User: How does a small protein grip a largely helical patch where greasy side chains lie among glycines, serines and exposed backbone? The target is the nucleic acid-binding protein asmtl from Prymnesiophyceae, possibly just one domain of it.

Target: MLSDLNAVRAAHIILASSSPRRVDILNNVMDLRARVVPSTFEEDLVKADYTPAGYVQENARQKALEVYRRLCAAEAPPSLVIGADTVVVADDKILEKPRSTEAATVMLSELSGRSHQVLTGVALVYGAAYGAPPTEDSFAEMTEVDFASLPPELIDAYVASGEPMDKAGSYGIQGMGGSFVTGIRGCYQNVVGFPLHRFCTRLDVDRLRRSGRAGSMESPPV

Starting minibinder: MITFTELQIRLLGDKELADAFIAFYKERARKLGDEDGDASGQYSFTEALKEFKDEALEEVLAKR

Backbone model:
């Protein structure tokens, strides 16, 4: 809604991610003017302790909280910190960014000719006054993706291009990896890197307005 | 006549050709009245690549 969008654009919003795709979605597509502050969270969670949805939500949460705490220590509490984490899931196996070209080839061979899921966890951390804990909300968004059968020479050429190396599941839908996709079911922007529709419906604009007023025009906490 | 797979491989190794394809894709998405340009779900990257192969590739290569 237009009035809600103007309020969001006026707030001090932080994106706890360096992903160019997420920056593009939030700042160019939505014009939210989010300040980019990459998280330093080490992503050391044990996958076996989580469902895939829980894993991406907790990673997103930890990234957002790390940035929130660091900004609170250095500045005033921001109005909102957005964390995100994306994985590909095939046969209940979490596929993250490949650690080598050989790993990328294996991942693409596993995805070839099959459906898989793209899962993004999003964490929303709303700022609070001095010493009070922030208000948190999080969710996971799933999109199903179908791949064509990928001949080995195509996989080799794609991996050699370098495109897969910074992407979960070793592919990106906005690049040449998009030509592998025969269909999707769900949010397209989720596959790009951020579930824009669900974010818009989950964002608590009334809380964001309250957080913005408290953080911007600072009064002592109660 | 190159195959679809051969075109995919060529685009991965030829930035000028890849840029020509992206321009083709964006113009076709715009003409279909797709305000999102590339996210409509109505005009897939794969469909665009098939059309590019059939309709534009020879002309693009001839100009190089």
């Amino acid at each position: 809604m237009l009035s809600d969008l103007n309020a969001v654009r006026a707030a001090h919003i932080i994106l706890a991610s360096s992903s160019p795709r997420r920056v593009d979605i939030l700042n160019n597509v939505m014009d939210l003017r989010a300040r980019v502050v990459p998280s330093t969270f080490e992503e050391d969670l044990v996958k076996a302790d989580y469902t895939p949805a829980g894993y991406v939500q907790e990673n997103a949460r930890q990234k957002a909280l790390e940035v929130y705490r660091r900004l609170c220590a250095a500045e005033a509490p921001p109005s909102l910190v957005i964390g995100a984490d994306t994985v590909v899931v095939a046969d209940d196996k979490i596929l993250e960014k490949p650690r080598s070209t050989e790993a990328a080839t294996v991942m693409l061979s596993e995805l070839s000719g099959r459906s898989h899921q793209v899962l993004t966890g999003v964490a929303l951390v709303y700022g609070a006054a001095y010493g009070a804990p922030p208000t948190e909300d999080s969710f996971a968004e799933m999109t199903e993706v179908d791949f064509a059968s990928l001949p080995p020479e195509l996989i080799d050429a794609y991996v050699a291009s370098g495109e897969p190396m910074d992407k979960a599941g070793s592919y990106g839908i906005q690049g040449m990896g998009g030509s592998f996709v025969t269909g999707i079911r769900g949010c397209y922007q989720n596959v790009v890197g951020f579930p824009l529709h669900r974010f818009c419906t989950r964002l608590d604009v009334d809380r964001l307005r309250r957080s913005g007023r408290a953080g911007s025009m600072e009064s002592p906490p109660v | 006549m190159i195959t679809f797979t051969e075109l995919q491989i060529r685009l991965l190794g030829d930035k000028e050709l890849a840029d020509a394809f992206i321009a083709f894709y964006k113009e076709r998405a715009r003409k279909l009245g797709d305000e999102d340009g590339d996210a409509s779900g109505q005009y897939s990257f794969t469909e665009a690549l098939k059309e590019f192969k059939d309709e534009a590739l020879e002309e693009v290569l001839a100009k190089r």

Expert: It must cover nonpolar surface while satisfying the polar groups it buries. All structures and binding outcomes here are computed predictions, not measurements.

At the start, binder helix 1 lays Gln8, Ile9, Leu11 and Leu12 across a patch that includes the target's Leu154, Ala157 and Met176. Binder helix 3 adds Phe45 and Thr46.

User: What does A39S do in the binder's loop?

Expert: The mutant ranks lower than the start, which remains the current lead. Ala39 has no steady target contact, yet with serine the binder cannot be placed confidently. The contacts don't explain why.

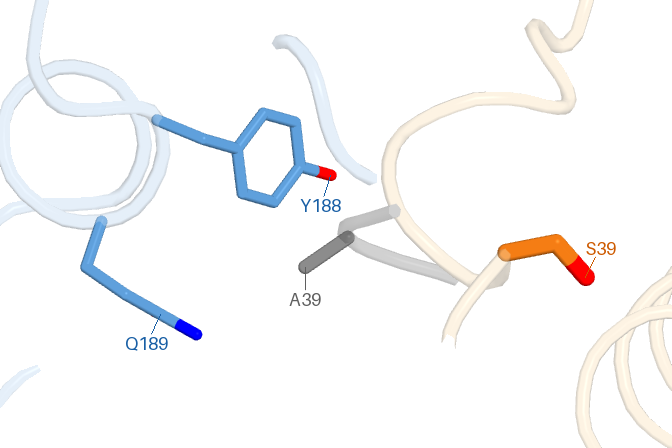
A39S overlaid on the earlier pose, with the old side chain gray, the new one orange, and target Tyr188 and Gln189 blue. The close-ups each come from a single predicted structure, whose polar contacts are dashed; the description keeps to bonds found in a majority of the models.

User: And Q8V/L11Q, in helix 1?

Expert: This pair is predicted to be harmful, and no reliable pose emerges. Gln8 hydrogen-bonds to target Ser179, including its backbone, which valine's side chain cannot do. Leu11 rests on target Met176, for which glutamine is a more polar partner. Either loss could matter.

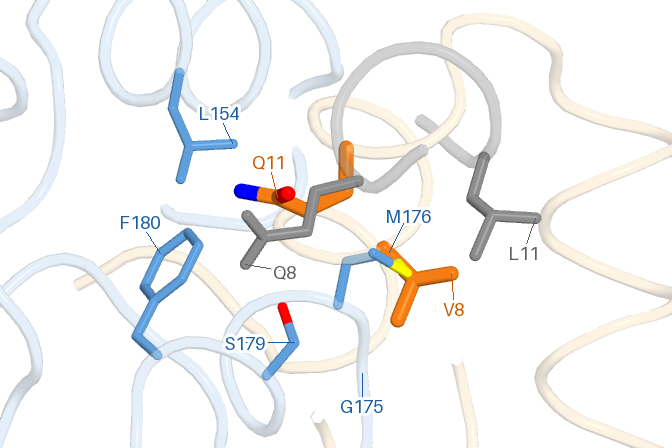
Q8V/L11Q on the earlier pose, with target Leu154, Met176 and Ser179.

User: What about F45M, in helix 3?

Expert: It comes out far ahead in the prediction and becomes the current lead. Phe45 lies against target Gly175, Met176 and Gly178; Met45 keeps both glycines and trades Met176 for Ser179. Glycines leave the backbone exposed, and a flexible chain may follow that surface better than a rigid ring.

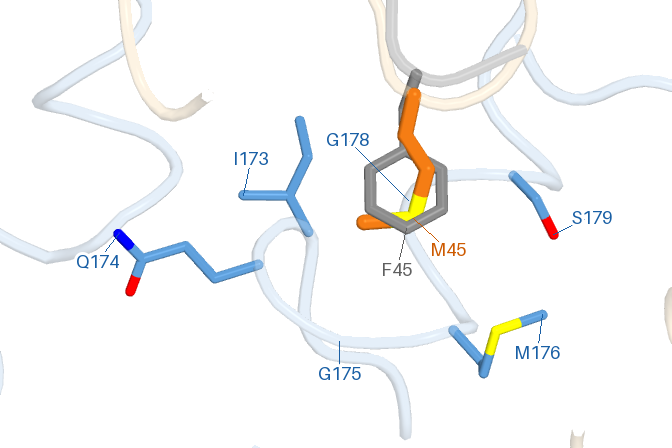
F45M beside target Gly175, Met176, Gly178 and Ser179.

User: How does M45Y compare?

Expert: It is a much poorer predicted binder, so Met45 stays. Methionine's fit over the glycines gives way to an uncertain placement, consistent with an aromatic ring suiting this spot less well.

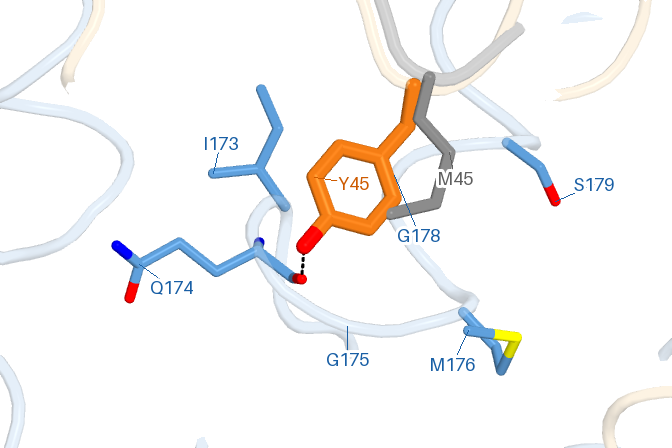
M45Y beside target Gly175, Gly178 and Ser179.

User: What happens with I9Y/A23E?

Expert: The mutant ranks far lower and has no dependable pose. Ile9 sits against target Glu153, Leu154 and Ala157, where tyrosine may be too bulky. Ala23, in binder helix 2, makes no lasting contact, but its edit could contribute too.

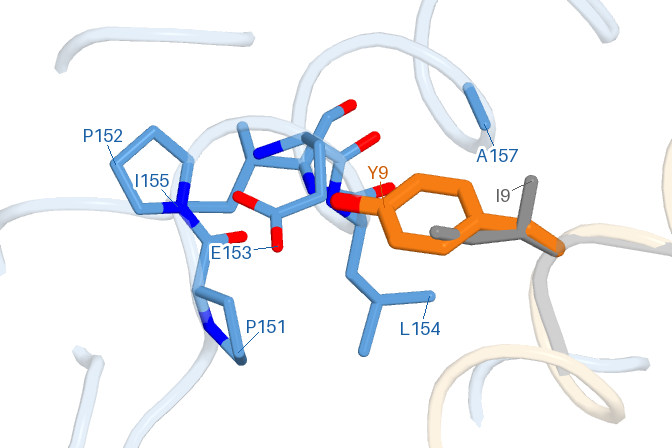
I9Y on the earlier pose, near target Glu153, Leu154 and Ala157.

User: And A18W/D38Y, in helix 2 and the loop?

Expert: Together they are predicted to be helpful, and both join the current lead. Where Ala18 makes no steady contact, Trp18 reaches target Gly175 and Met176, and binder Gln8 also picks up contact with Met176. Asp38 only grazes target Gln174, while Tyr38 grazes Gln174 and Tyr188. Added cover over Met176 is a plausible cause, though neither edit is tested alone.

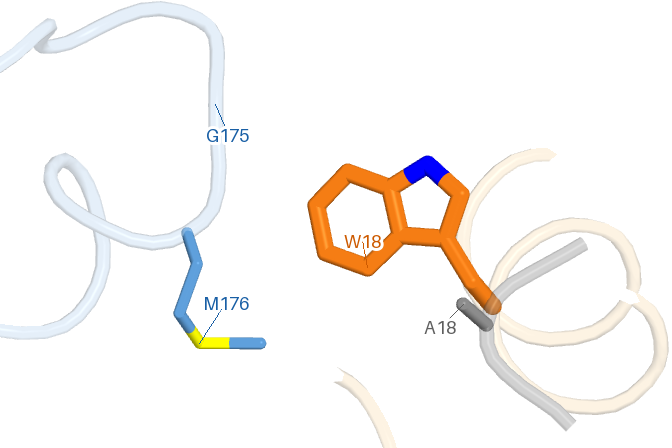
A18W with target Gly175 and Met176.

User: How does L11R/L12F fare?

Expert: It is predicted to bind much worse, with no settled position on the target. Both leucines touch target Met176, and Leu12 also meets Ala157 and Tyr158. Arginine brings charge to this nonpolar patch, and phenylalanine may crowd it.

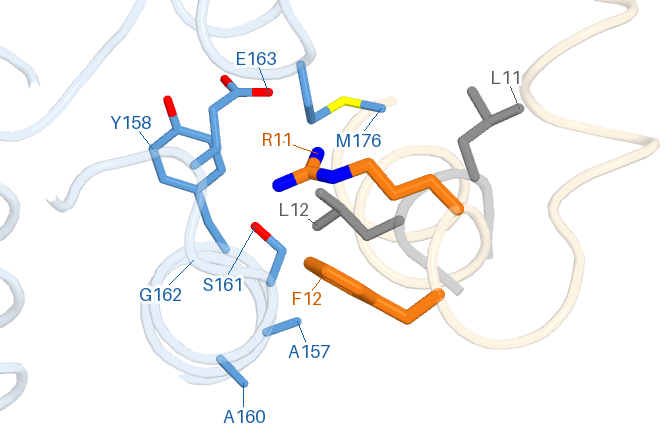
L11R/L12F on the earlier pose, with target Ala157, Tyr158 and Met176.

User: What of L11Q/Y38F?

Expert: That mutant falls far behind in the prediction, and its pose is unreliable. Tyr38, a marginal contact, loses only a hydroxyl, so removing Leu11 from target Met176 seems the likelier cause, though the pair leaves this open.

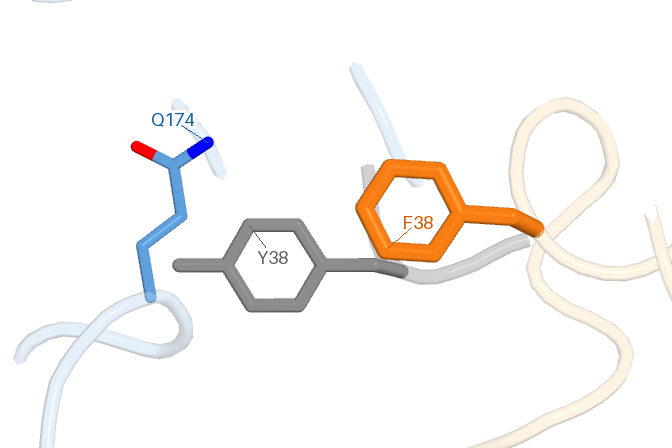
Y38F on the earlier pose, near target Gln174.

User: And L12E/Y38Q?

Expert: These edits are predicted to be very harmful, leaving no convincing complex. Glutamate would put a charge where Leu12 meets target Ala157, Tyr158 and Met176, probably at a high cost in lost hydration. The effect of replacing the lightly touching Tyr38 cannot be separated out.

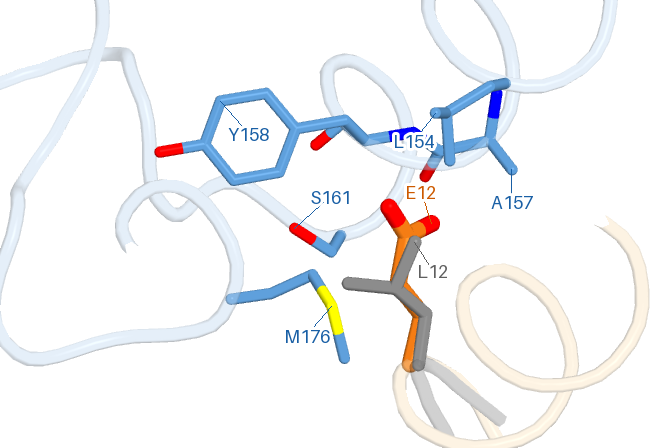
L12E on the earlier pose, with target Ala157, Tyr158 and Met176.

User: What does I9R/Y38S give?

Expert: A far poorer predicted binder, with no clear docking position. Arginine might seem a partner for target Glu153, but Ile9 also covers Leu154 and Ala157, which probably prefer a compact hydrocarbon. Losing the ring at binder position 38 may add to the cost.

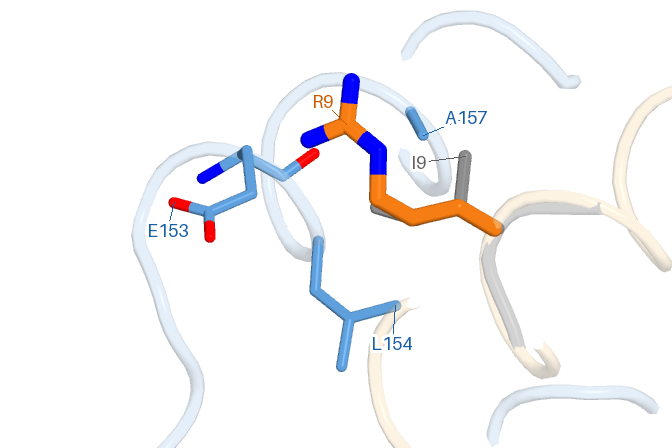
I9R on the earlier pose, with target Glu153, Leu154 and Ala157.

User: What about Q8D alone?

Expert: It ranks far lower, and the binder's placement becomes uncertain. Gln8 lies against target Leu154 and Met176 while hydrogen-bonding to Ser179. Aspartate is shorter, charged and lacks the amide's donor group, so it probably cannot fill both roles.

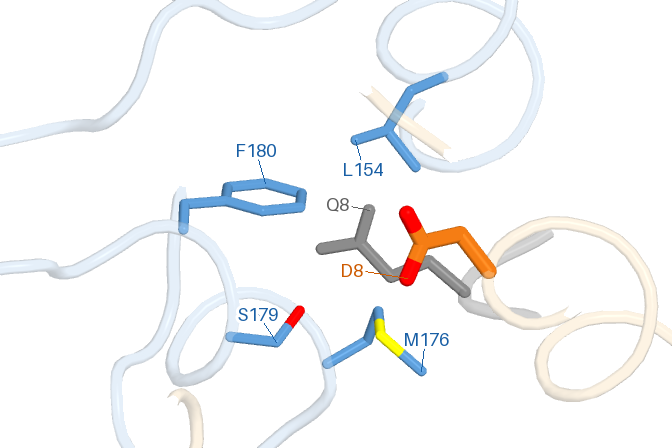
Q8D on the earlier pose, with target Leu154, Met176 and Ser179.

User: And L12S/S40D?

Expert: The mutant comes out behind in the prediction. Ser12 keeps target Ala157 but loses Tyr158 and Met176. In the loop, Ser40 only brushes target Tyr188 and Gln189, whereas Asp40 hydrogen-bonds to Gln189. Binder Met45 also shifts from target Ser179 to Gln174. The new bond apparently does not repay the lost nonpolar contact.

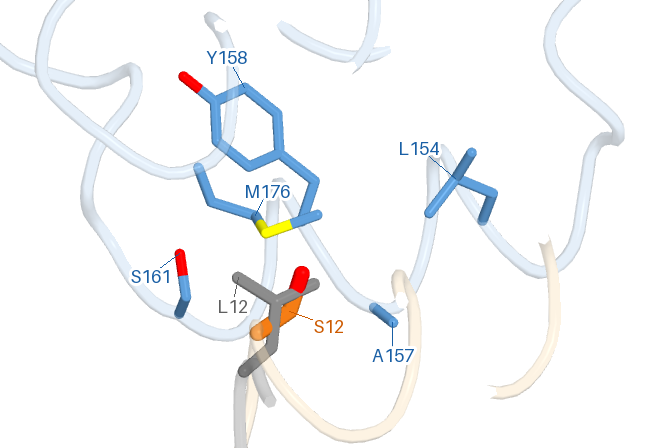
L12S with target Ala157, Tyr158 and Met176.

User: How about L12A/M45R?

Expert: It is predicted to bind far worse and yields no trustworthy pose. Alanine lacks Leu12's reach toward target Tyr158 and Met176, while arginine puts a charge where Met45 covers the glycines. Either could be responsible.

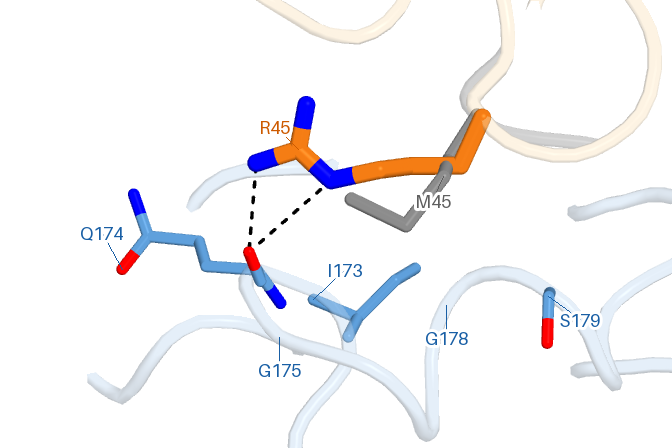
M45R beside target Gly175, Gly178 and Ser179.

User: What does T5N/I9T do to helix 1?

Expert: The mutant ranks far below the current lead. Asn5 touches target Pro151 as Thr5 does, but Thr9 loses Glu153 and only skims Leu154 and Ala157. That suggests the smaller, more polar residue at position 9 is the problem, without clearing T5N.

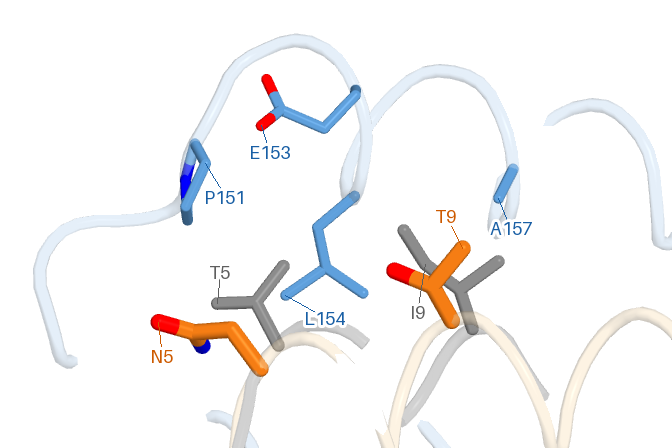
T5N/I9T with target Pro151, Glu153, Leu154 and Ala157.

User: And W18Y/T46Y?

Expert: This mutant is a better predicted binder and becomes the current lead. Tyr18 keeps target Met176 but gives up Gly175. Thr46 hydrogen-bonds to the backbone of target Gly178, Ser179 and Val181, whereas Tyr46 lies against Ser179 and Thr182. The ring's broad surface may make up for those bonds, but neither edit can be credited alone.

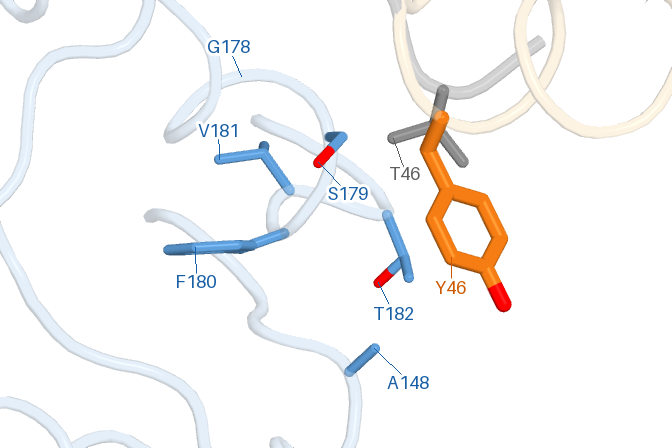
T46Y with target Gly178, Ser179, Val181 and Thr182.

User: Which design ranks highest overall?

Expert: That one, which carries A18Y/D38Y/F45M/T46Y relative to the start. It is predicted to bind far better than the start, with a confidently modelled interface.

Its sequence: MITFTELQIRLLGDKELYDAFIAFYKERARKLGDEDGYASGQYSMYEALKEFKDEALEEVLAKR

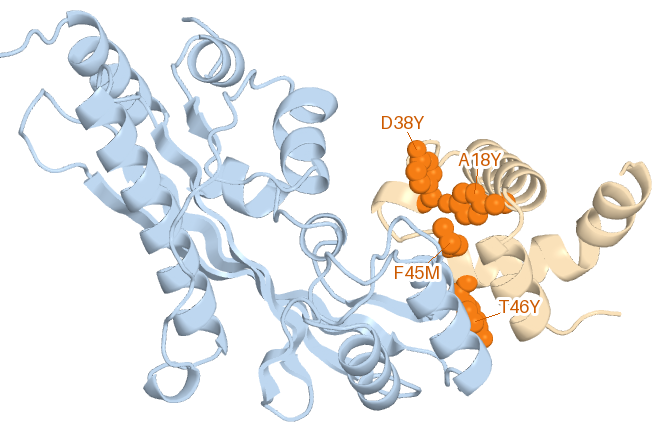
The final complex, with the target pale blue, the binder pale orange, and side chains that differ from the start as orange spheres.

User: So what does this target want from a binder?

Expert: The predictions favor aliphatic side chains on binder helix 1: Ile9 against target Leu154 and Ala157, and Leu11 and Leu12 around target Met176. Beside them, Gln8 supplies a neutral amide for target Ser179. At binder position 45, flexible methionine is preferred to phenylalanine or tyrosine over the target's glycines. Aromatic residues at binder positions 18 and 46, and the peripheral Tyr38, appear in the top design, though their evidence comes from paired edits, as does that for positions 9, 11 and 12.

The predictions argue against aspartate at position 8, and against charged, polar or smaller replacements for the aliphatic residues. They also disfavor rings at positions 9, 12 and 45, so added bulk appears to pay only where the target leaves room for it.